The binder, a nanobody, covers a mostly helical surface on a globin domain-containing protein from Pseudodonghicola xiamenensis. That surface mixes exposed hydrophobic side chains with basic and polar ones. No binding measurements enter this account: every structure and effect is predicted.

Target sequence: MILATTEGLRKTLPLVFGKKAAIADQFFDKVFLTAPEMRQFFPHNYGRRKELFATFLTQVALGAECDGVMEQVAQQLATRHRTLGVRPEHYRVGNQALAEAFKTTLADRLSAEELRRWIDVFTRFNQRLAELAA

Starting binder: QVQLQESGGGLVQAGGSLRLSCAASGSISSFDLLGWYRQAPGKLRELVAAIILGILYVYADSVKGRFTISRDNAKNTVYLQMNSLKAEDTAVYYCNAFKVTEETYYDYWGQGTQVTVSS

The two are predicted to dock like this:
């Protein structure tokens, strides 16, 4: 279900972006509870972690407009993450936490279809990152 | 409000080159995406090239190695250098500038410029 070229995620991005702090809180809480060793991949400063998260959201959301662009974004992120020691299992933990954070924070702002699209885009992206890290 | 105006389109022989320009009426340095899209008759509009967050330079697979996006922040202008043009590059090319905030988004499009590549 790739409606990649003209629809992307642009129309709903402001609704998600307005909740980015709440999504980030849910995401990092779940990640650090589940896999405490992943703290090493993120800045200690909370504000810096939120900036990193917002950048990630924006890159993936804007890249989702074209599969070729998504691959280029994934390749560049995976290269940087590989030098930090990020492994495939870390992406799977991150994606589970992200999907739960989306569901928790966006269920009353997005339609079920819009929410599913956000989760699907990020799940496919994170699966690709895991493949590239292997 | 920012206005975008494309120029540089036209008719060119296959194998030739064109340089498209997109002049903005205001600063382009704060946009999350600056890009070129194209639409051929009967097809959906597709991304050709973009600068994402000022640092990620990305290209559709069909143009990679032949097209180069660039910008000049001082002139508030985005460029698309198109080399080794093929008939399948024939389309209307649109400039796009997109920015998101916590409250809304801004999605500016030019009127488009026709590129026609003859075999």
């Amino acid at each position: 279900m790739i409606l990649a070229t003209t629809e992307g995620l642009r129309k709903t991005l402001p609704l998600v972006f307005g909740k980015k702090a709440a999504i980030a809180d849910q995401f990092f809480d779940k990640v650090f509870l589940t896999a405490p060793e992943m703290r090493q991949f993120f800045p200690h400063n909370y504000g810096r972690r939120k900036e990193l998260f917002a950048t990630f959201l924006t890159q993936v959301a804007l890249g989702a407009e074209c599969d070729g662009v998504m691959e280029q974004v994934a390749q560049q992120l995976a290269t940087r993450h590989r030098t930090l020691g990020v492994r495939p299992e870390h992406y799977r933990v991150g994606n589970q936490a992200l999907a739960e954070a989306f569901k928790t924070t966006l269920a009353d702002r997005l339609s079920a279809e819009e929410l599913r699209r956000w989760i699907d885009v990020f799940t496919r992206f994170n699966q690709r990152l895991a493949e590239l890290a292997a | 409000q920012v206005q975008l105006q494309e120029s540089g389109g036209g008719l060119v022989q296959a194998g030739g080159s064109l340089r498209l320009s997109c002049a903005a009426s205001g600063s382009i340095s704060s946009f999350d995406l600056l890009g070129w899209y194209r639409q051929a008759p009967g097809k959906l509009r597709e991304l050709v090239a973009a600068i994402i967050l000022g640092i990620l330079y990305v290209y559709a697979d069909s143009v990679k190695g032949r097209f180069t996006i660039s910008r000049d922040n001082a002139k508030n202008t985005v460029y698309l250098q198109m080399n080794s043009l093929k008939a399948e590059d024939t389309a209307v090319y649109y400039c796009n500038a997109f920015k998101v905030t916590e409250e809304t988004y801004y999605d500016y499009w030019g009127q488009g410029t026709q590129v026609t590549v003859s075999s």

Numbering is sequential along each chain, without an antibody scheme. Initially, the binder's CDR3 lies over target residues Arg10 to Lys20, CDR2 covers parts of Thr58 to Gln72, and CDR1 reaches Leu62. Each step modifies the incumbent, the best design so far.

## Step 1: CDR1

Provided p.Leu33Lys is present, the binder's hold on the target is predicted to loosen. Leu33 rests against target Leu62, whereas lysine only grazes Leu62 and Cys66. Binder Tyr37 and Asn96 also lose their hydrogen bonds to target Arg10. These losses plausibly outweigh some new CDR2 packing.

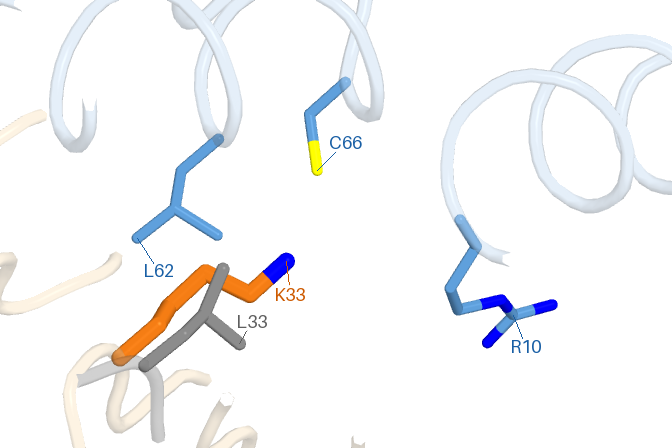
p.Leu33Lys near target Arg10, Leu62 and Cys66, with the old side chain gray, the new one orange and target residues blue. Dashes in these pictures mark polar contacts in a single prediction; some don't hold up in repeat predictions, and the text doesn't count them.

## Step 2: CDR3

The complex with the p.Val100Leu + p.Glu102Ser + p.Thr104Gly variant is predicted to be far weaker than the incumbent's. No reliable pose emerges. Val100 had nestled against target Leu13, Pro14 and Phe17, and Glu102 had formed a salt bridge with Lys20. Serine cannot supply that charge, though any of the three replacements could contribute.

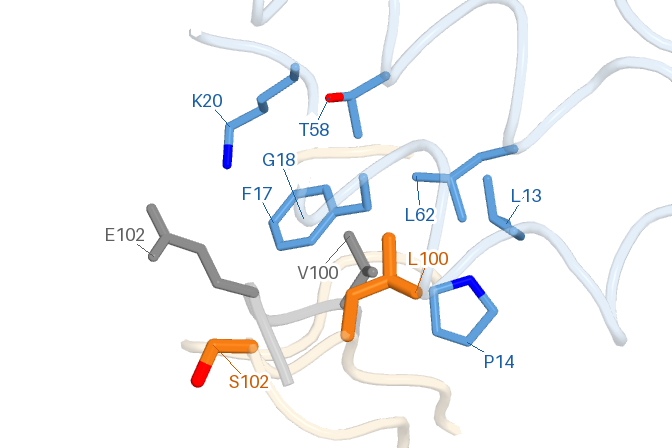
p.Val100Leu + p.Glu102Ser beside target Leu13, Pro14, Phe17 and Lys20.

## Step 3: CDR2 and CDR3

Modeled here is p.Tyr57Ala + p.Thr101Tyr + p.Glu102Tyr + p.Tyr105Leu, which appears to impair binding severely. The binder's placement becomes uncertain. Tyr57 and Thr101 had touched the target only lightly, so likelier causes are the lost Glu102 charge or the removal of Tyr105's ring from target Lys11 and Pro14.

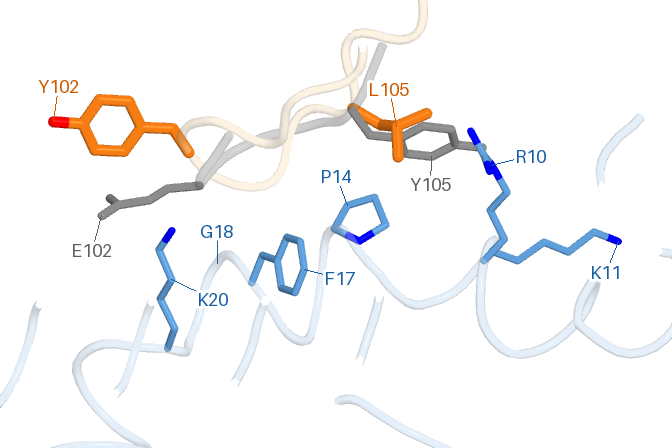
p.Tyr105Leu + p.Glu102Tyr near target Lys11, Pro14 and Lys20.

## Step 4: Positions 59, 100 and 101

The binder bearing p.Tyr59Ser + p.Val100Trp + p.Thr101Met is predicted to engage the target far less tightly than the incumbent. It finds no dependable position. Tryptophan may be too bulky for valine's spot on target Leu13, Pro14 and Phe17, and serine might unsettle Tyr59's backbone hydrogen bond to target Gln72.

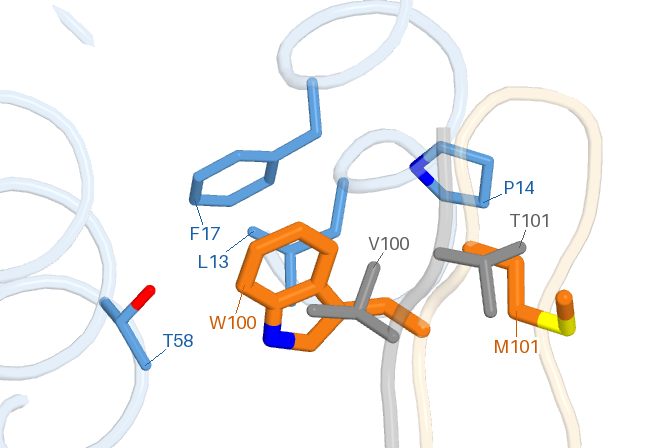
p.Val100Trp + p.Thr101Met at target Leu13, Pro14 and Phe17.

## Step 5: Along CDR3

With p.Asn96Ala + p.Thr104Ser + p.Tyr105Phe + p.Asp107Glu, predicted binding suffers. Glu107 preserves the salt bridge to target Arg10, and Phe105 shifts onto Arg10 and Leu13. However, alanine cannot make Asn96's hydrogen bond to Arg10, binder Tyr37 loses its own, and binder Phe98 leaves Arg10 and Leu13. A thinner network around the arginine is a reasonable explanation.

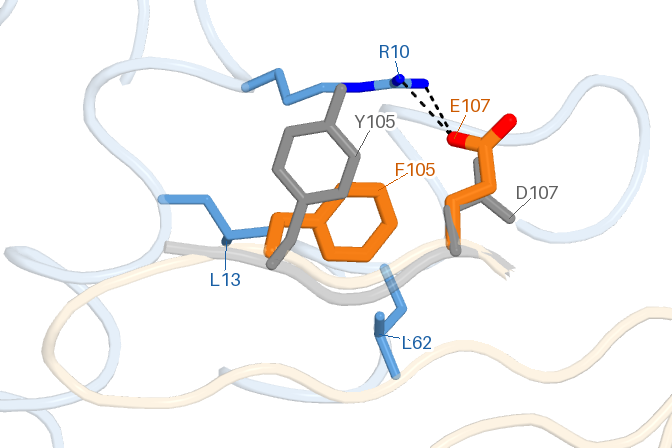
p.Tyr105Phe + p.Asp107Glu near target Arg10 and Leu13, with the old binder laid onto the new pose.

## Step 6: Positions 56, 100 and 102

The p.Leu56Thr + p.Val100Leu + p.Glu102Ser form is expected to grip the target much less tightly. No convincing complex results. Threonine offers less hydrophobic surface than Leu56 had laid against target Gln59. The two CDR3 replacements also occur in step 2, which casts suspicion on the pair without separating them.

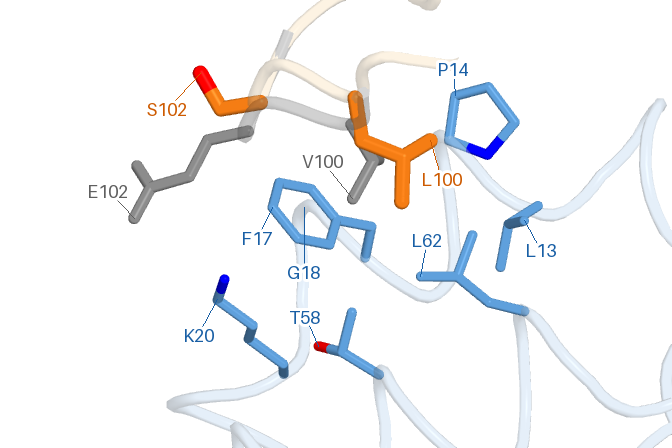
p.Val100Leu + p.Glu102Ser near target Pro14, Phe17, Gly18 and Lys20.

## Step 7: All three loops

Provided p.Leu33Glu + p.Leu56Glu + p.Asn96Asp + p.Tyr105Trp is present, the predicted hold loosens greatly. The pose is unresolved. Leucines that had met target Leu62 and Gln59 become carboxylates, which are costly to bury unpaired. The added charge at 96 and the larger ring at 105 may also matter.

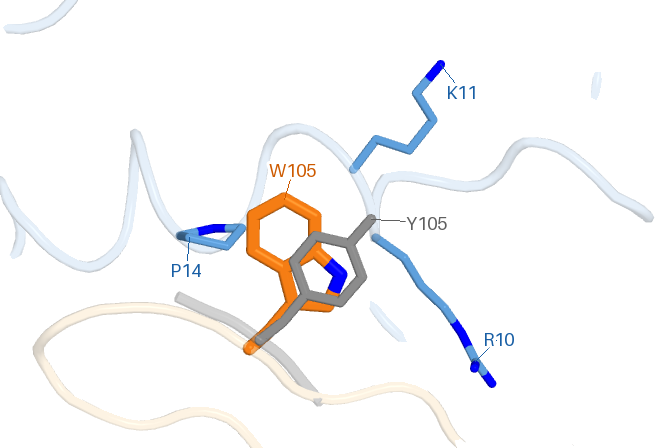
p.Tyr105Trp near target Arg10, Lys11 and Pro14, with the variant laid onto the earlier design's pose.

## Step 8: CDR2 and position 100

The complex with the p.Leu53Gly + p.Leu56Ile + p.Tyr57Phe + p.Val100Leu variant is predicted to be tighter than the incumbent's. Gly53 gives up leucine's packing on target Thr58 and Gln59, but Ile56 now reaches Val73 and Leu77 as well as Gln59. Phe57 gains a backbone hydrogen bond to Gln76, and binder Ile55 meets Arg80. Removing bulk at 53 may let CDR2 settle closer.

Leu100 keeps valine's contacts and adds target Thr58. Its tolerance here points toward p.Glu102Ser in steps 2 and 6. All four replacements carry forward, with credit unassigned.

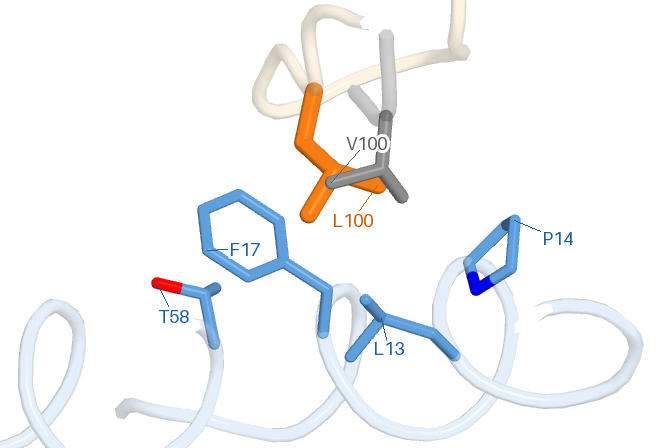
p.Val100Leu among target Leu13, Pro14, Phe17 and Thr58.

## Step 9: Positions 55, 56, 98 and 99

This model carries p.Ile55Thr + p.Ile56Thr + p.Phe98Tyr + p.Lys99Arg, and binding appears greatly impaired. Thr55 no longer packs against target Arg80, and Thr56 trades its packing on Gln59, Val73 and Leu77 for a hydrogen bond to Gln59. Tyr98 keeps phenylalanine's partners and position 99 still has no steady contact, so the lost CDR2 packing is the likelier cause.

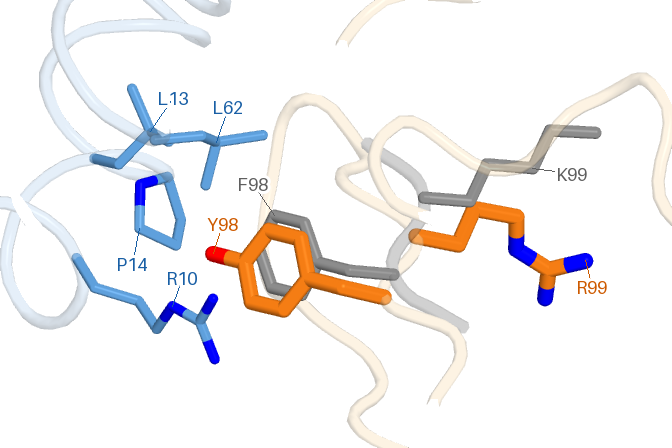
p.Phe98Tyr + p.Lys99Arg near target Arg10, Leu13 and Leu62.

## Step 10: Position 59

The binder bearing p.Tyr59His is predicted to engage the target less tightly than the incumbent. The backbone hydrogen bond to target Gln72 survives, but binder Asn96 loses its bond to Arg10 and Leu100 slips off Thr58. Tyrosine may help position the binder, though the local contacts do not explain the loss.

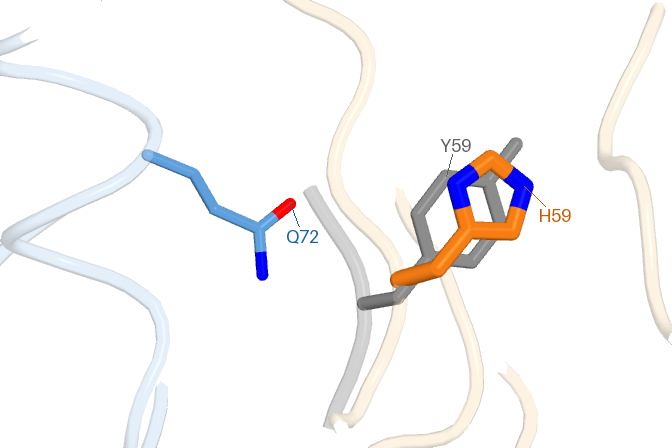
p.Tyr59His beside target Gln72.

## Step 11: Positions 32, 55 and 105

With p.Asp32Asn + p.Ile55Asp + p.Tyr105Phe, predicted binding improves. Where Ile55 simply leaned on target Arg80, aspartate makes a salt bridge and a backbone hydrogen bond, and also bonds to Gln59. Asn32 remains peripheral, Phe105 only brushes the target, and hydrogen bonds from binder Tyr37 and Asn96 disappear. The new charge pair is the most plausible source of the gain, although it is not isolated. This variant becomes the incumbent.

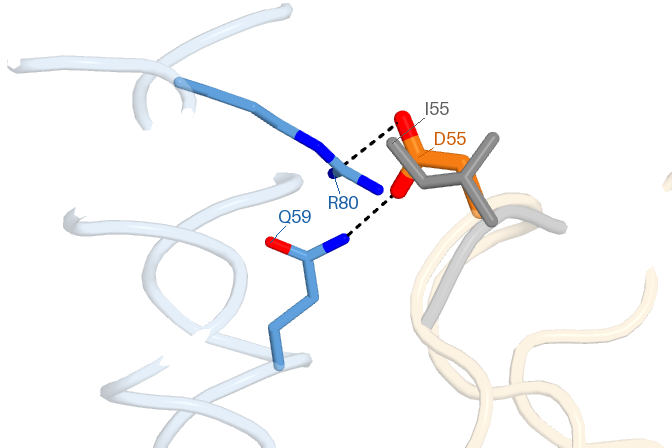
p.Ile55Asp with target Gln59 and Arg80.

## Step 12: Positions 53, 57, 101 and 104

The p.Gly53Asn + p.Phe57His + p.Thr101Phe + p.Thr104Tyr form is expected to grip less tightly. Asn53 gains a hydrogen bond to target Thr58 and His57 keeps the backbone bond to Gln76, but the new CDR3 rings hardly touch the target. Meanwhile, binder Asp55 loses its bond to Gln59 and Glu102 its salt bridge to Lys20, probably outweighing the gain.

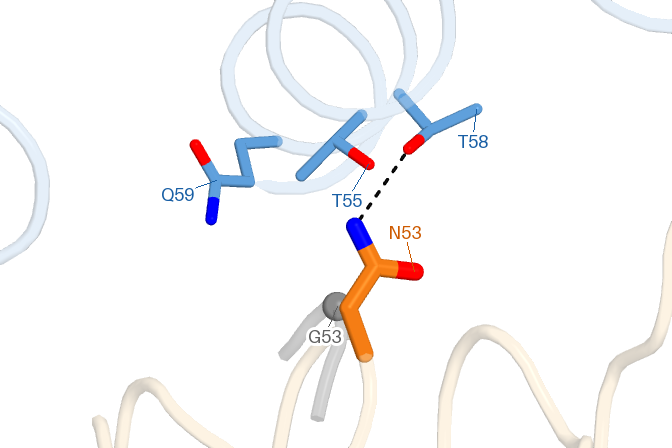
p.Gly53Asn near target Thr55, Thr58 and Gln59.

## Step 13: Position 57

Provided p.Phe57Leu is present, the predicted hold stays about the same. Both residues bond to target Gln76 through the backbone, which suggests the ring is dispensable. The incumbent keeps Phe57.

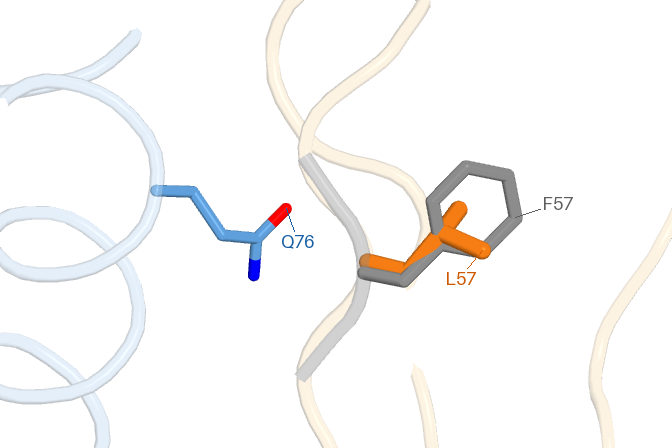
p.Phe57Leu beside target Gln76.

## Step 14: Positions 53, 58 and 102

The complex with the p.Gly53Tyr + p.Val58Met + p.Glu102Asn variant is predicted to be much weaker than the incumbent's. Its geometry cannot be trusted. Tyrosine may crowd target Thr55 and Gln59, methionine lengthens a side chain already resting on Val69 and Gln72, and asparagine lacks the charge to pair with Lys20.

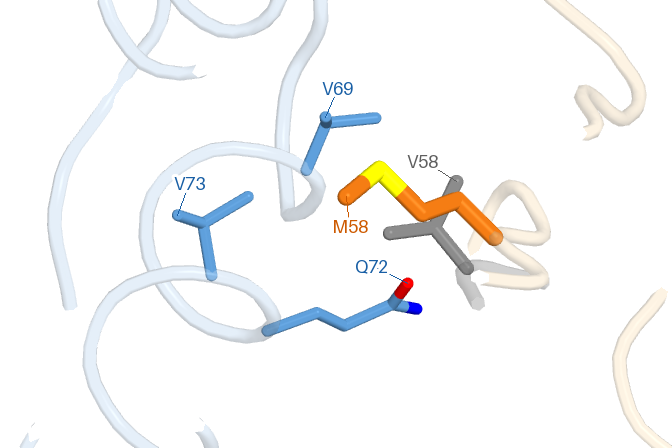
p.Val58Met near target Val69, Gln72 and Val73.

## Step 15: Positions 33, 55, 58 and 102

Modeled next is p.Leu33Gln + p.Asp55Tyr + p.Val58Leu + p.Glu102Phe, which appears to impair binding drastically. No credible pose remains. Leu33 by now only skims target Leu62, so the stronger suspects are the two lost carboxylates, partners of Arg80 and Lys20, and perhaps the extra bulk at 58.

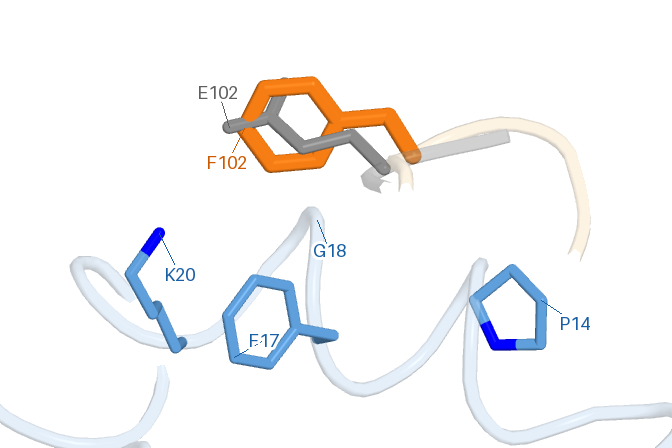
p.Glu102Phe near target Phe17, Gly18 and Lys20.

## Step 16: Positions 59, 101 and 107

The binder bearing p.Tyr59Leu + p.Thr101His + p.Asp107Gln is predicted to engage far less tightly than the incumbent. Leu59 loses the backbone bond to target Gln72, His101 makes no lasting contact, and Gln107, like the aspartate here, only grazes Arg10. Binder Ile52 and Leu100 also leave Leu62 and Leu13, respectively, suggesting a broadly poorer fit.

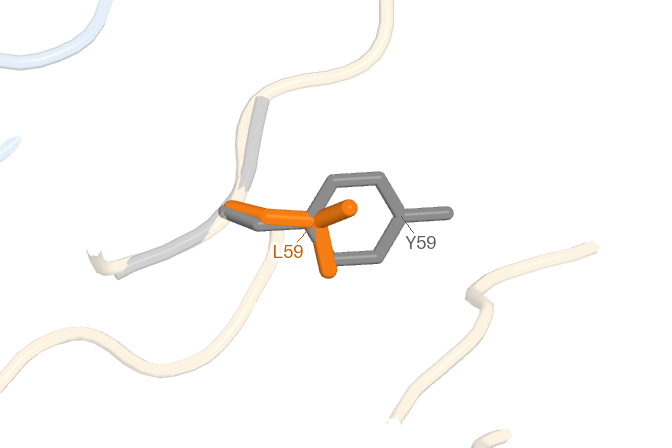
p.Tyr59Leu, with the old binder laid onto the new pose and no target residue close enough to draw.

## Step 17: Position 58

With p.Val58His, predicted binding suffers badly. Histidine retains valine's contacts with target Val69 and Gln72 and adds a hydrogen bond to Gln72, while binder Ile52 loses Leu62. The larger, polar ring may displace CDR2, though the contacts hardly account for so large a drop.

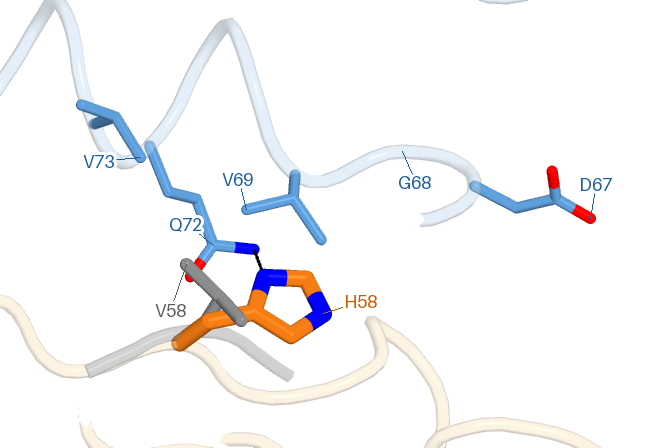
p.Val58His near target Val69, Gln72 and Val73.

## Step 18: CDR1

The p.Leu33Lys form is expected to grip the target more tightly than the incumbent. Lysine sits close to target Arg10, a like charge, so the contacts do not explain the gain. The reversal from step 1 may reflect context: leucine now has little packing to surrender, and binder Asn96 has already lost its bond to Arg10. Lys33 is kept.

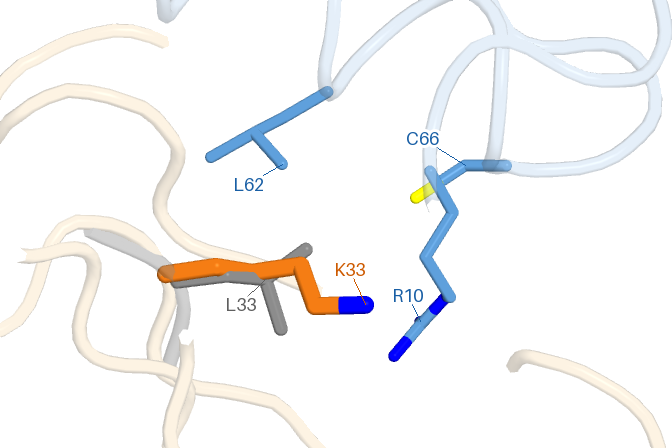
p.Leu33Lys near target Arg10, Leu62 and Cys66.

## What the predictions favor

The best design is that of step 18, with a confidently modeled interface and far better predicted binding than the start.

Final binder: QVQLQESGGGLVQAGGSLRLSCAASGSISSFNKLGWYRQAPGKLRELVAAIIGGDIFVYADSVKGRFTISRDNAKNTVYLQMNSLKAEDTAVYYCNAFKLTEETFYDYWGQGTQVTVSS

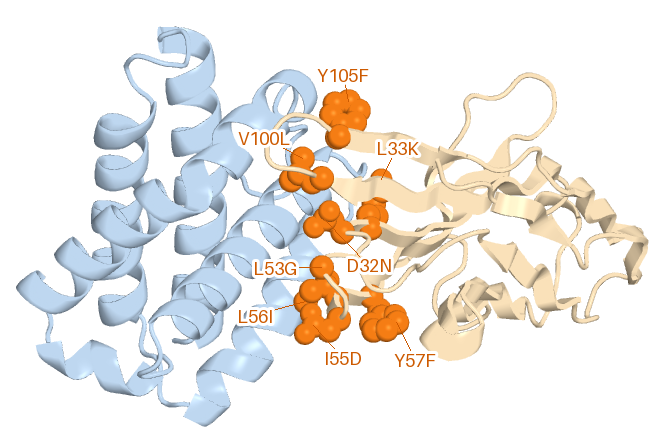
The whole final complex, target pale blue and binder pale orange, with side chains that differ from the start as orange spheres.

The predictions favor acidic binder residues facing the target's basic ones: Asp55 for Arg80, Glu102 for Lys20 and Asp107 for Arg10. Every variant replacing Glu102 loses a reliable pose, though none changes it alone.

Between these charges, the target suits hydrophobic side chains of moderate size: binder Ile56 against Val73 and Leu77, Val58 against Val69, Phe98 against Leu13 and Leu62, and valine or leucine at 100 against Leu13, Pro14 and Phe17. CDR2 backbone bonds to Gln59, Gln72, Gln76 and Arg80 complete the interface, with glycine favored at 53, tyrosine at 59, and either phenylalanine or leucine at 57.

The models argue against histidine at 58 or 59 and, less directly, against polar residues at 56 and bulky rings at 53 or 100. An extra hydrogen bond does not guarantee tighter predicted binding, and Lys33 is favored only in the later background, so a replacement is worth retesting once its surroundings change.